Mutating a minibinder against a bacterial exoribonuclease

A phenylalanine on a loop, flanked by two acidic residues, marked the binding site on the 3'-5' exoribonuclease of Tepidimonas taiwanensis. All structures and binding outcomes described here came from computation, not measurement.

The target sequence: MRVFVDTEFTDFEQPRLISVGLVAEDGRTGYWELADGWRREQCSAFVVEDVLPLLDGTGMPRAHAGPAIAAWLGSAGEGSVHGVTLIADTDTDLRLLTDLVRPHWRGPGALDAQRLQWPANAMAARFEDLLKALLENEPRRHHALVDARALQRAVLQTEAEFRARR

The starting minibinder, 72 residues long: RRPRRSFRKLRDWLWADLEDFSRRSGDPRLSGDARAFLFFLLSKYKDGELSAAEVSKIFLRSMASGRFFFEV

The two are predicted to dock like this:
């Protein structure tokens, strides 16, 4: 089961996880905000101005979020013999999420992480165009779930278009 | 064949820092140099030559100094 990931975090130099958006290949969604493990003072200007205002303030402690997300991923992966593969367009998203979740992973199967990559420049270019189109008029852009939905739609649409073109 | 790395999030986040720098400096030439340097660093990130942390660190330090050296 592929699960598309977006996270929000404090900065790129010493990133601390703030929120997690998950969209499974079948369309199931999950969203979590963290109440601890990060501070406002650690946030870049972008995060303070464009990310924090979109949080709904329902954050939970990391100690509760890790098990909850692992259980959600386990449920989304039910019936898949290959387990779960996390897909993100940024290595930071994958590292922050796996550090939180992997200690609580109970299977069945592996919890894998794969950075989004394209075998051809034409596919990469089309994906970027589709993602831009999905997000350019999105009032909640940089909300982790909103961005994860856009990622999932752009990936699946790109794959479908290139399968048909053969 | 080298996988292409997305830089959308890194670009968007550092663009906010660039806009803040442009407001504070008030110098269109300096702002233009900073913009060109950001895309230079993003190209190195895309090619796998720099990490996201390295791009962020180099860009923010270059804006603080007002000096942009196009080499890695």
């Amino acid at each position: 089961m592929r699960v598309f990931v977006d996270t929000e975090f404090t900065d790129f130099e010493q990133p601390r996880l703030i929120s997690v958006g998950l969209v499974a290949e079948d369309g199931r969604t999950g969203y979590w905000e963290l109440a601890d493990g990060w501070r406002r003072e650690q946030c870049s200007a972008f995060v303070v101005e464009d990310v924090l205002p979109l949080l709904d303030g329902t954050g939970m402690p990391r100690a509760h979020a890790g098990p909850a997300i692992a259980a959600w991923l386990g449920s989304a992966g039910e019936g898949s013999v290959h387990g779960v593969t996390l897909i993100a367009d940024t290595d930071t998203d994958l590292r922050l999420l796996t550090d939180l979740v992997r200690p609580h992973w109970r299977g069945p199967g592996a919890l894998d992480a794969q950075r989004l990559q394209w075998p051809a420049n034409a596919m990469a270019a089309r994906f970027e165009d589709l993602l831009k189109a999905l997000l350019e008029n999105e009032p909640r852009r940089h909300h982790a779930l909103v961005d994860a939905r856009a990622l999932q739609r752009a990936v699946l649409q790109t794959e479908a278009e290139f399968r048909a073109r053969r | 064949r080298r996988p292409r790395r997305s830089f959308r999030k890194l670009r968007d986040w550092l663009w906010a820092d660039l806009e803040d720098f442009s407001r504070r400096s008030g110098d269109p030439r300096l702002s233009g140099d900073a913009r060109a340097f950001l895309f230079f660093l993003l190209s190195k990130y895309k090619d796998g030559e720099l990490s996201a942390a390295e791009v962020s660190k180099i860009f923010l330090r270059s804006m603080a100094s007002g000096r942009f050296f196009f080499e890695v």

The binder's first helix supplied most contacts. Its Lys9 formed salt bridges with target Asp6 and Asp93, Leu10 lay against the loop phenylalanine, target Phe12, and Trp13 nestled among target Phe9, Phe12, Phe46 and Val47. The binder's opening loop ran past target Arg115, and its third helix met target Phe12 and Glu13. Each design was made from the best one so far, called the template, and compared with it.

Carrying tyrosine in place of Lys9, glutamine in place of Trp13 and leucine in place of Arg23, the binder was predicted to bind far worse than the template. It could not be placed reliably on the target. Binder Arg23 had made no lasting contact, so the loss of the lysine's charge or the tryptophan's broad ring was the likelier cause.

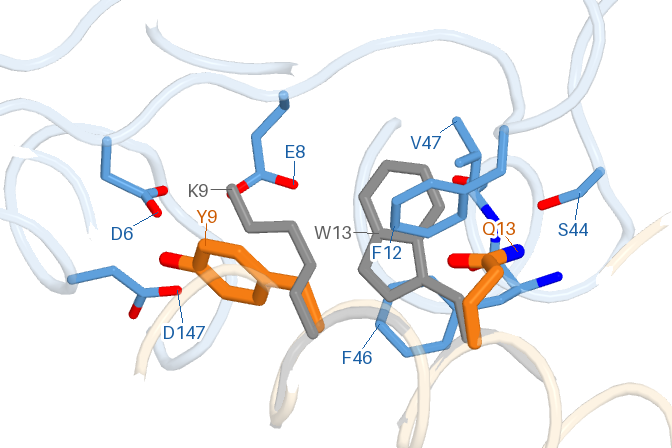
Tyrosine in place of Lys9 and glutamine in place of Trp13, overlaid on the earlier pose, with old side chains gray, new ones orange and target residues, including Asp6, Phe12 and Phe46, blue. Throughout, dashed lines are the polar contacts of just the one model drawn; the text goes by what most predictions agree on, which may be fewer bonds.

In the presence of alanine in place of Asp12, tyrosine in place of Trp13 and arginine in place of Leu60, predicted binding appeared enhanced. Binder position 12 traded a salt bridge with target Arg141 for contact with target Phe46. The tyrosine, a ring bearing a polar hydroxyl, kept the tryptophan's hydrophobic partners and added hydrogen bonds to target Glu8 and the Phe9 backbone. On the third helix, the arginine paired with target Glu13. Any of these could have helped, and all three entered the template.

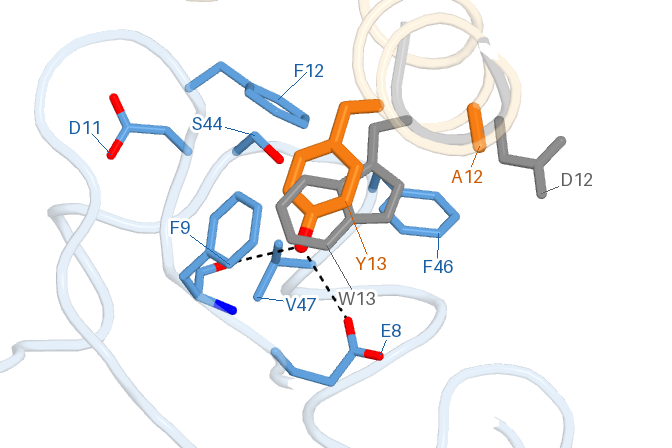
Tyrosine in place of Trp13 and alanine in place of Asp12, near target Glu8, Phe9 and Phe46.

Alanine in place of Arg5 and tryptophan in place of Arg60 likely made a far poorer binder, as modelled. No trustworthy complex emerged. Binder Arg5 had by then only grazed target Asp91 and Arg115, so suspicion fell more on removing the salt bridge to target Glu13.

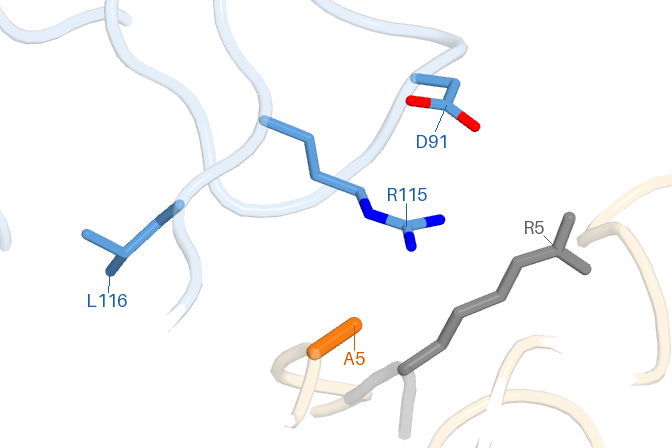
Alanine in place of Arg5, near target Asp91 and Arg115.

It seemed from the prediction that glutamine in place of Pro3, asparagine in place of Leu10 and leucine in place of Tyr13 were together highly unfavorable to binding. The binder's position became uncertain. Its Leu10 and Tyr13 had both leaned on target Phe12, which a polar amide and a smaller, ringless side chain would probably cover less well.

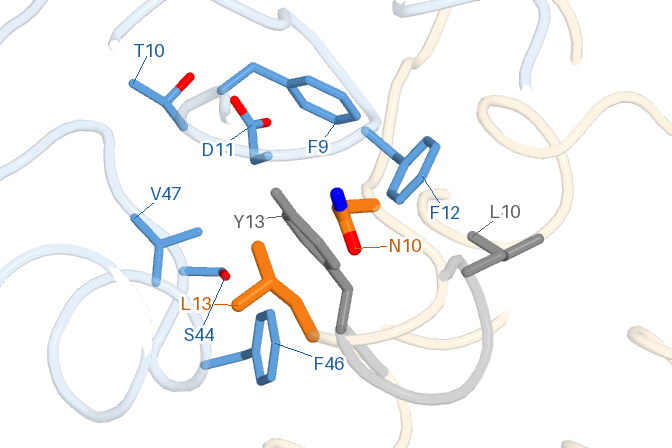
Leucine in place of Tyr13 and asparagine in place of Leu10, overlaid on the earlier pose near target Phe9, Phe12 and Phe46.

As long as isoleucine in place of Lys9 was included, the binder was expected to fall far short of the template. No dependable arrangement was found. Besides its salt bridges, the lysine had donated a hydrogen bond to the backbone of target Thr7 and lain along target Phe9 and Phe12. Isoleucine offers hydrocarbon alone, which suggested that the long reach and charged tip mattered.

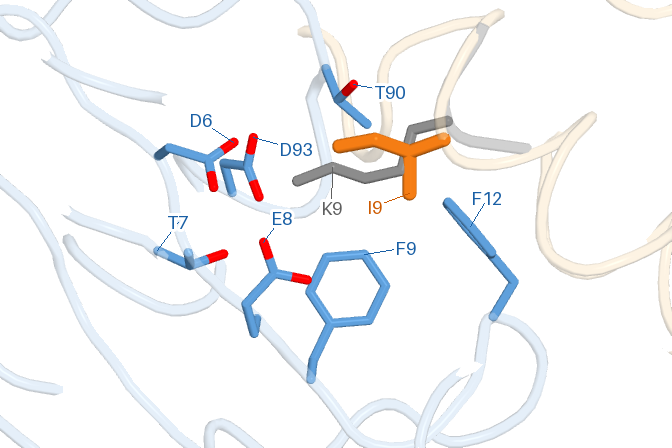
Isoleucine in place of Lys9, overlaid on the earlier pose near target Asp6, Thr7 and Asp93.

Carrying glutamine in place of Arg5 and glycine in place of Ser56, the binder was computed to bind worse. The glutamine settled against target Arg115, while binder position 56 lost most of its contact with target Glu13. Glycine might also have loosened the third helix, though the two mutations were not separated.

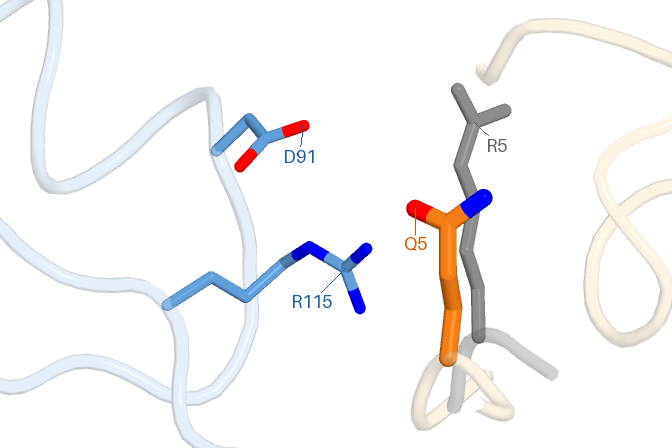
Glutamine in place of Arg5, near target Asp91 and Arg115.

With tyrosine in place of Leu10, modelled binding appeared greatly diminished. The leucine had rested on target Phe12, and its replacement left the binder without a convincing placement. The longer, rigid ring may have had no room there.

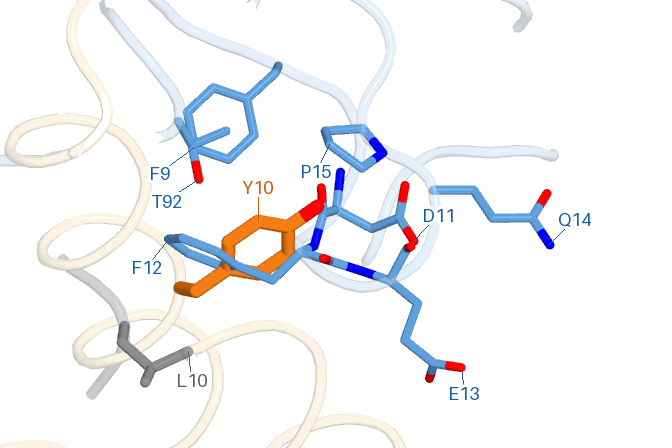
Tyrosine in place of Leu10, overlaid on the earlier pose near target Phe12, Pro15 and Thr92.

Threonine in place of Ser56 likely made a better binder, by prediction, and joined the template. The serine had sat against target Glu13, whereas the threonine only brushed target Asp11, Phe12 and Glu13, so its own contacts did not explain the gain. Binder Arg60, one helical turn away, acquired a salt bridge with target Asp11, hinting at an indirect benefit.

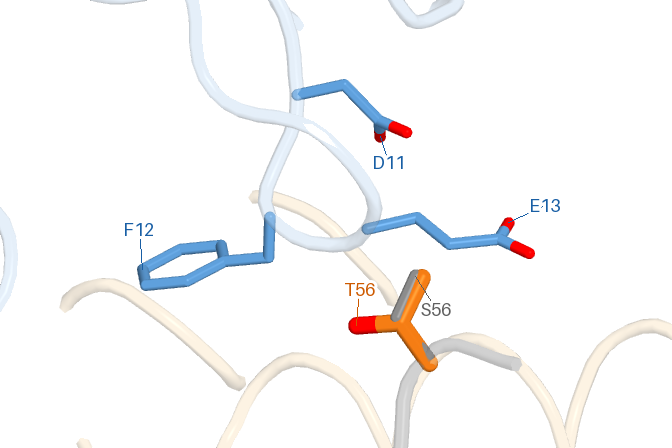
Threonine in place of Ser56, near target Asp11, Phe12 and Glu13.

It seemed that asparagine in place of Asp17 and lysine in place of Arg60 were unfavorable to computed binding. Binder position 17 lost only a faint touch on target Ala45, and the lysine still paired with target Asp11 and Glu13. The contacts offered little explanation.

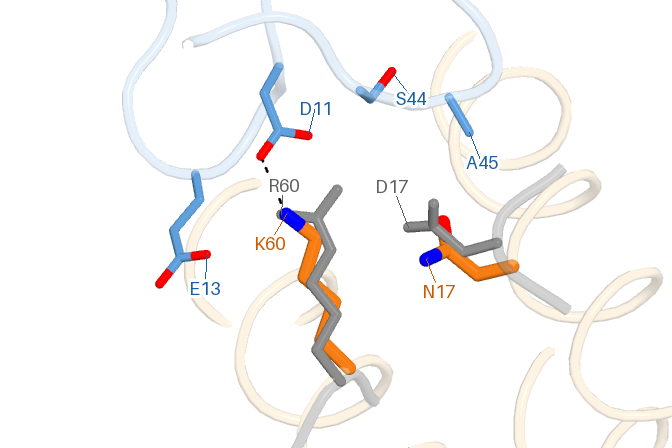
Lysine in place of Arg60 and asparagine in place of Asp17, near target Asp11, Glu13 and Ala45.

With glycine in place of Ala16 included, the binder was expected to track the template closely. Removing the methyl group thinned the first helix's contact with target Ala45 and Phe46, apparently at little cost. The template kept its alanine.

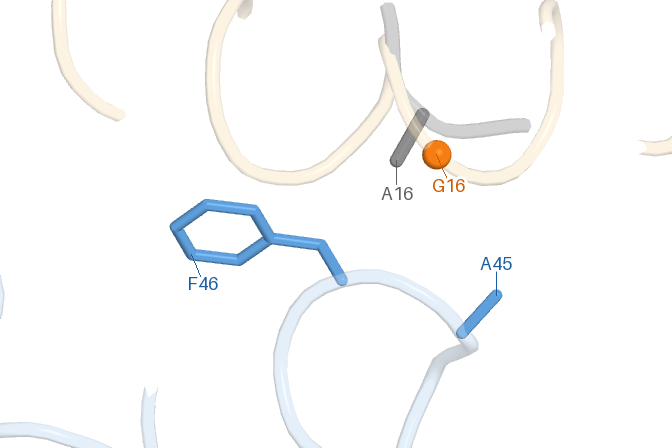
Glycine in place of Ala16, near target Ala45 and Phe46.

Carrying asparagine in place of Arg4, tryptophan in place of Tyr13 and glycine in place of Asp17, the binder was predicted to bind far worse. Its opening loop lost a backbone hydrogen bond to target Arg115. The tryptophan held the hydrophobic patch but lacked the tyrosine's hydrogen bonds, and the glycine may have weakened the first helix, so the blame could not be assigned to one mutation.

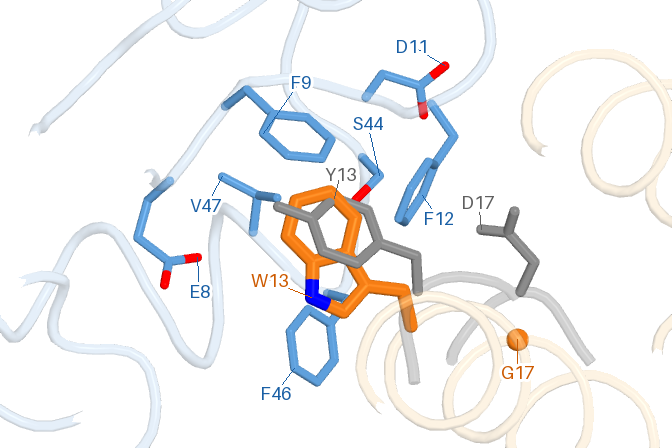
Tryptophan in place of Tyr13 and glycine in place of Asp17, with target Glu8, Phe9 and Phe46.

In the presence of tyrosine in place of Arg1, asparagine in place of Ser6 and leucine in place of Tyr13, computed binding appeared sharply diminished. Both loop residues gained contacts, the tyrosine with target Asn121 and Ala124 and the asparagine with target Phe12 and Thr90. The leucine, however, reached only target Phe12 and Ser44. Losing the old ring's hydrogen bonds and its hold on target Phe9, Phe46 and Val47 plausibly outweighed those gains.

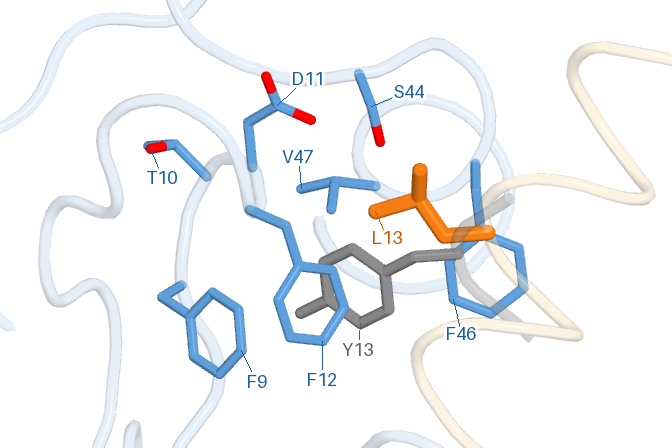
Leucine in place of Tyr13, near target Phe9, Phe12, Ser44 and Phe46.

Glycine in place of Pro3, leucine in place of Ala12 and phenylalanine in place of Arg60 likely gave a much poorer binder, according to the model. The glycine barely reached target Gln117, which the proline had rested on, while the leucine kept target Phe46 and added His142. The phenylalanine could not pair with target Asp11 or Glu13, perhaps the costliest change.

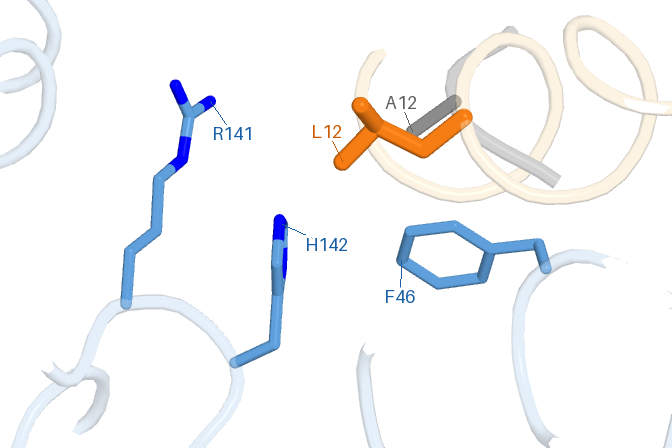
Leucine in place of Ala12, near target Phe46, Arg141 and His142.

It seemed that histidine in place of Arg8 and aspartate in place of Lys57 were strongly unfavorable to predicted binding. The shorter, mostly neutral histidine lost both the salt bridge to target Asp89 and the contact with target Leu131. The aspartate brought a negative charge on the third helix close to target Glu13. Both mutations looked ill suited to their acidic neighbors.

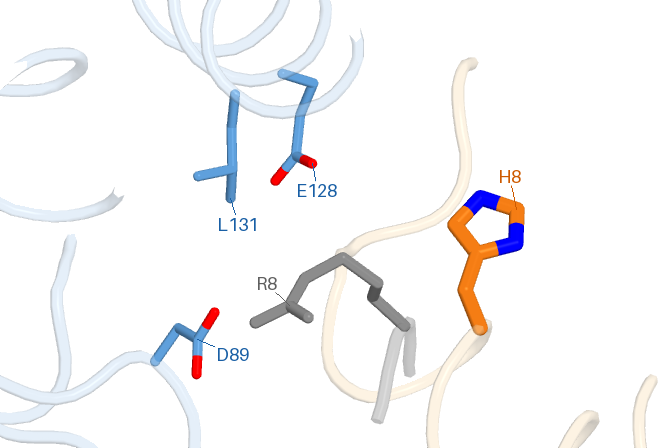
Histidine in place of Arg8, near target Asp89, Glu128 and Leu131.

As long as it included arginine in place of Tyr13, the binder was expected to underperform the template. The arginine formed a salt bridge with target Glu8 and kept the hydrogen bond to the backbone of target Phe9, but lost contact with target Asp11 and Val47. A new charge pair apparently did not repay the loss of the ring's fit.

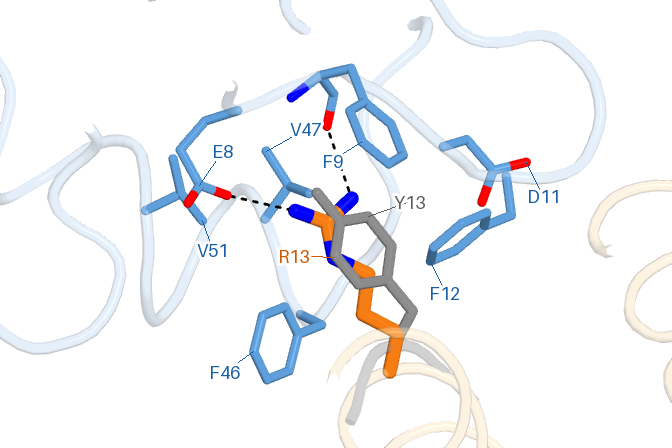
Arginine in place of Tyr13, near target Glu8, Phe9 and Val47.

Carrying only lysine in place of Arg60, the binder was modelled to bind worse. Here the lysine paired with target Asp11 but not Glu13. The earlier lysine design had kept both partners and also fallen short, so arginine's advantage may have lain in its broad, flat head, which can share hydrogen bonds between acids more readily.

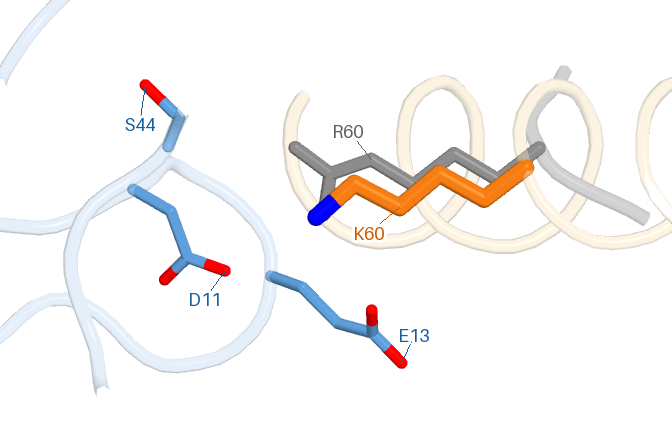
Lysine in place of Arg60, near target Asp11 and Glu13.

With leucine in place of Lys9, glutamate in place of Asp20 and leucine in place of Arg23, predicted binding appeared severely diminished. The complex was too uncertain to interpret. Binder position 20, which had been near target Glu49, stayed acidic, and the earlier isoleucine result suggested that removing the lysine was enough to explain the drop.

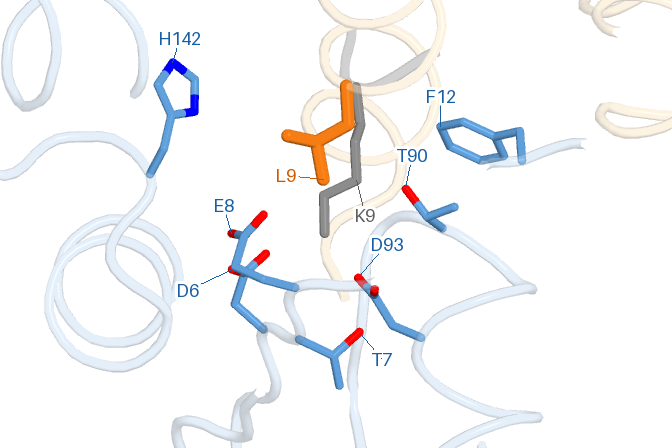
Leucine in place of Lys9, overlaid on the earlier pose near target Asp6, Thr7 and Asp93.

Glutamine in place of Lys9 and asparagine in place of Arg60 likely made a far poorer binder, as computed. Again no credible placement resulted. Neutral amides can form hydrogen bonds but not salt bridges, so polarity alone seemed insufficient in at least one of these acidic surroundings.

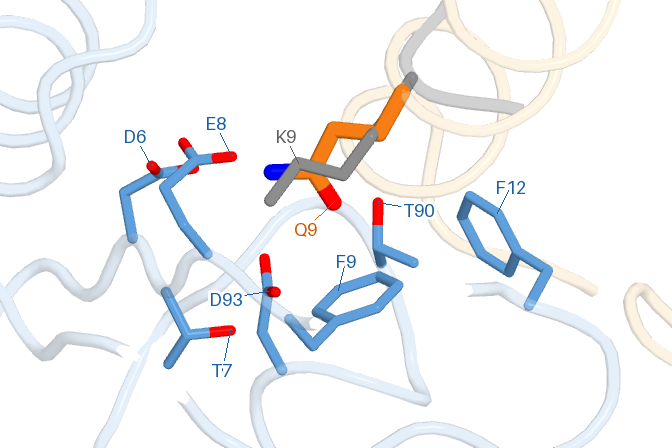
Glutamine in place of Lys9, overlaid on the earlier pose near target Asp6, Thr7 and Asp93.

It seemed that arginine in place of Glu19 and alanine in place of Gly32 were favorable to predicted binding, and both were kept. The glutamate had no regular partner, whereas the arginine reached from the first helix to form a salt bridge with target Glu49. The alanine made no consistent target contact but may have steadied the second helix, so either could have contributed.

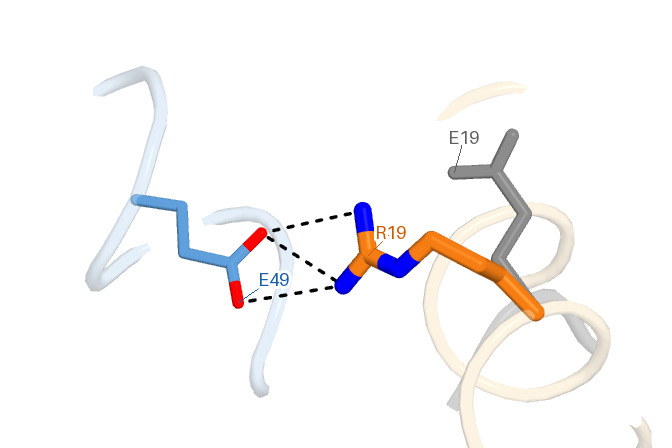
Arginine in place of Glu19, near target Glu49.

That design was the best overall, and was predicted to bind far better than the starting minibinder. It carried the new residues Ala12, Tyr13, Arg19, Ala32, Thr56 and Arg60.

Its sequence: RRPRRSFRKLRAYLWADLRDFSRRSGDPRLSADARAFLFFLLSKYKDGELSAAEVTKIFRRSMASGRFFFEV

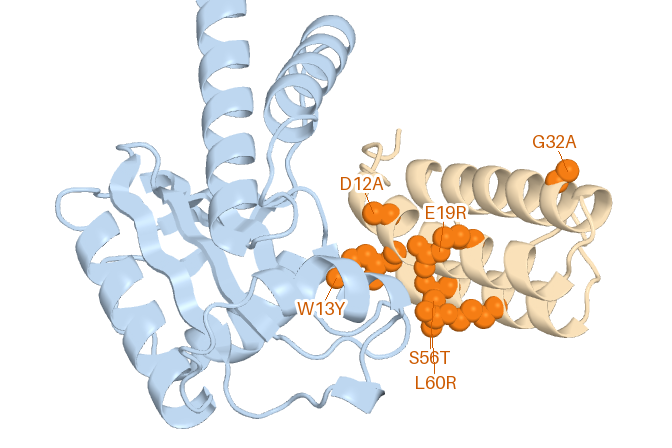
The final complex, with the target pale blue, the binder pale orange and the side chains that differ from the start as orange spheres.

The predictions favored a binder that covered the target's phenylalanines while offering positive charges to the surrounding acids. On the first helix, this meant lysine at position 9 for target Asp6 and Asp93, leucine at 10 for target Phe12, and tyrosine at 13 to combine aromatic packing with hydrogen bonding. Arginine was preferred to lysine at binder position 60, facing target Asp11 and Glu13, and threonine to serine at nearby 56. Binder Arg8 near target Asp89, binder Arg19 near target Glu49 and binder Ala12 against target Phe46 also belonged to the favored interface, although they were only tested alongside other mutations. Binder position 16 accepted either alanine or glycine.

The predictions argued against an uncharged residue at binder position 9 or 60, a bulky ring at 10, a side chain without a ring at 13 and, less certainly, an acid at 57. Several designs gained a contact and still fared worse, so new interactions looked most useful when they left this central set intact.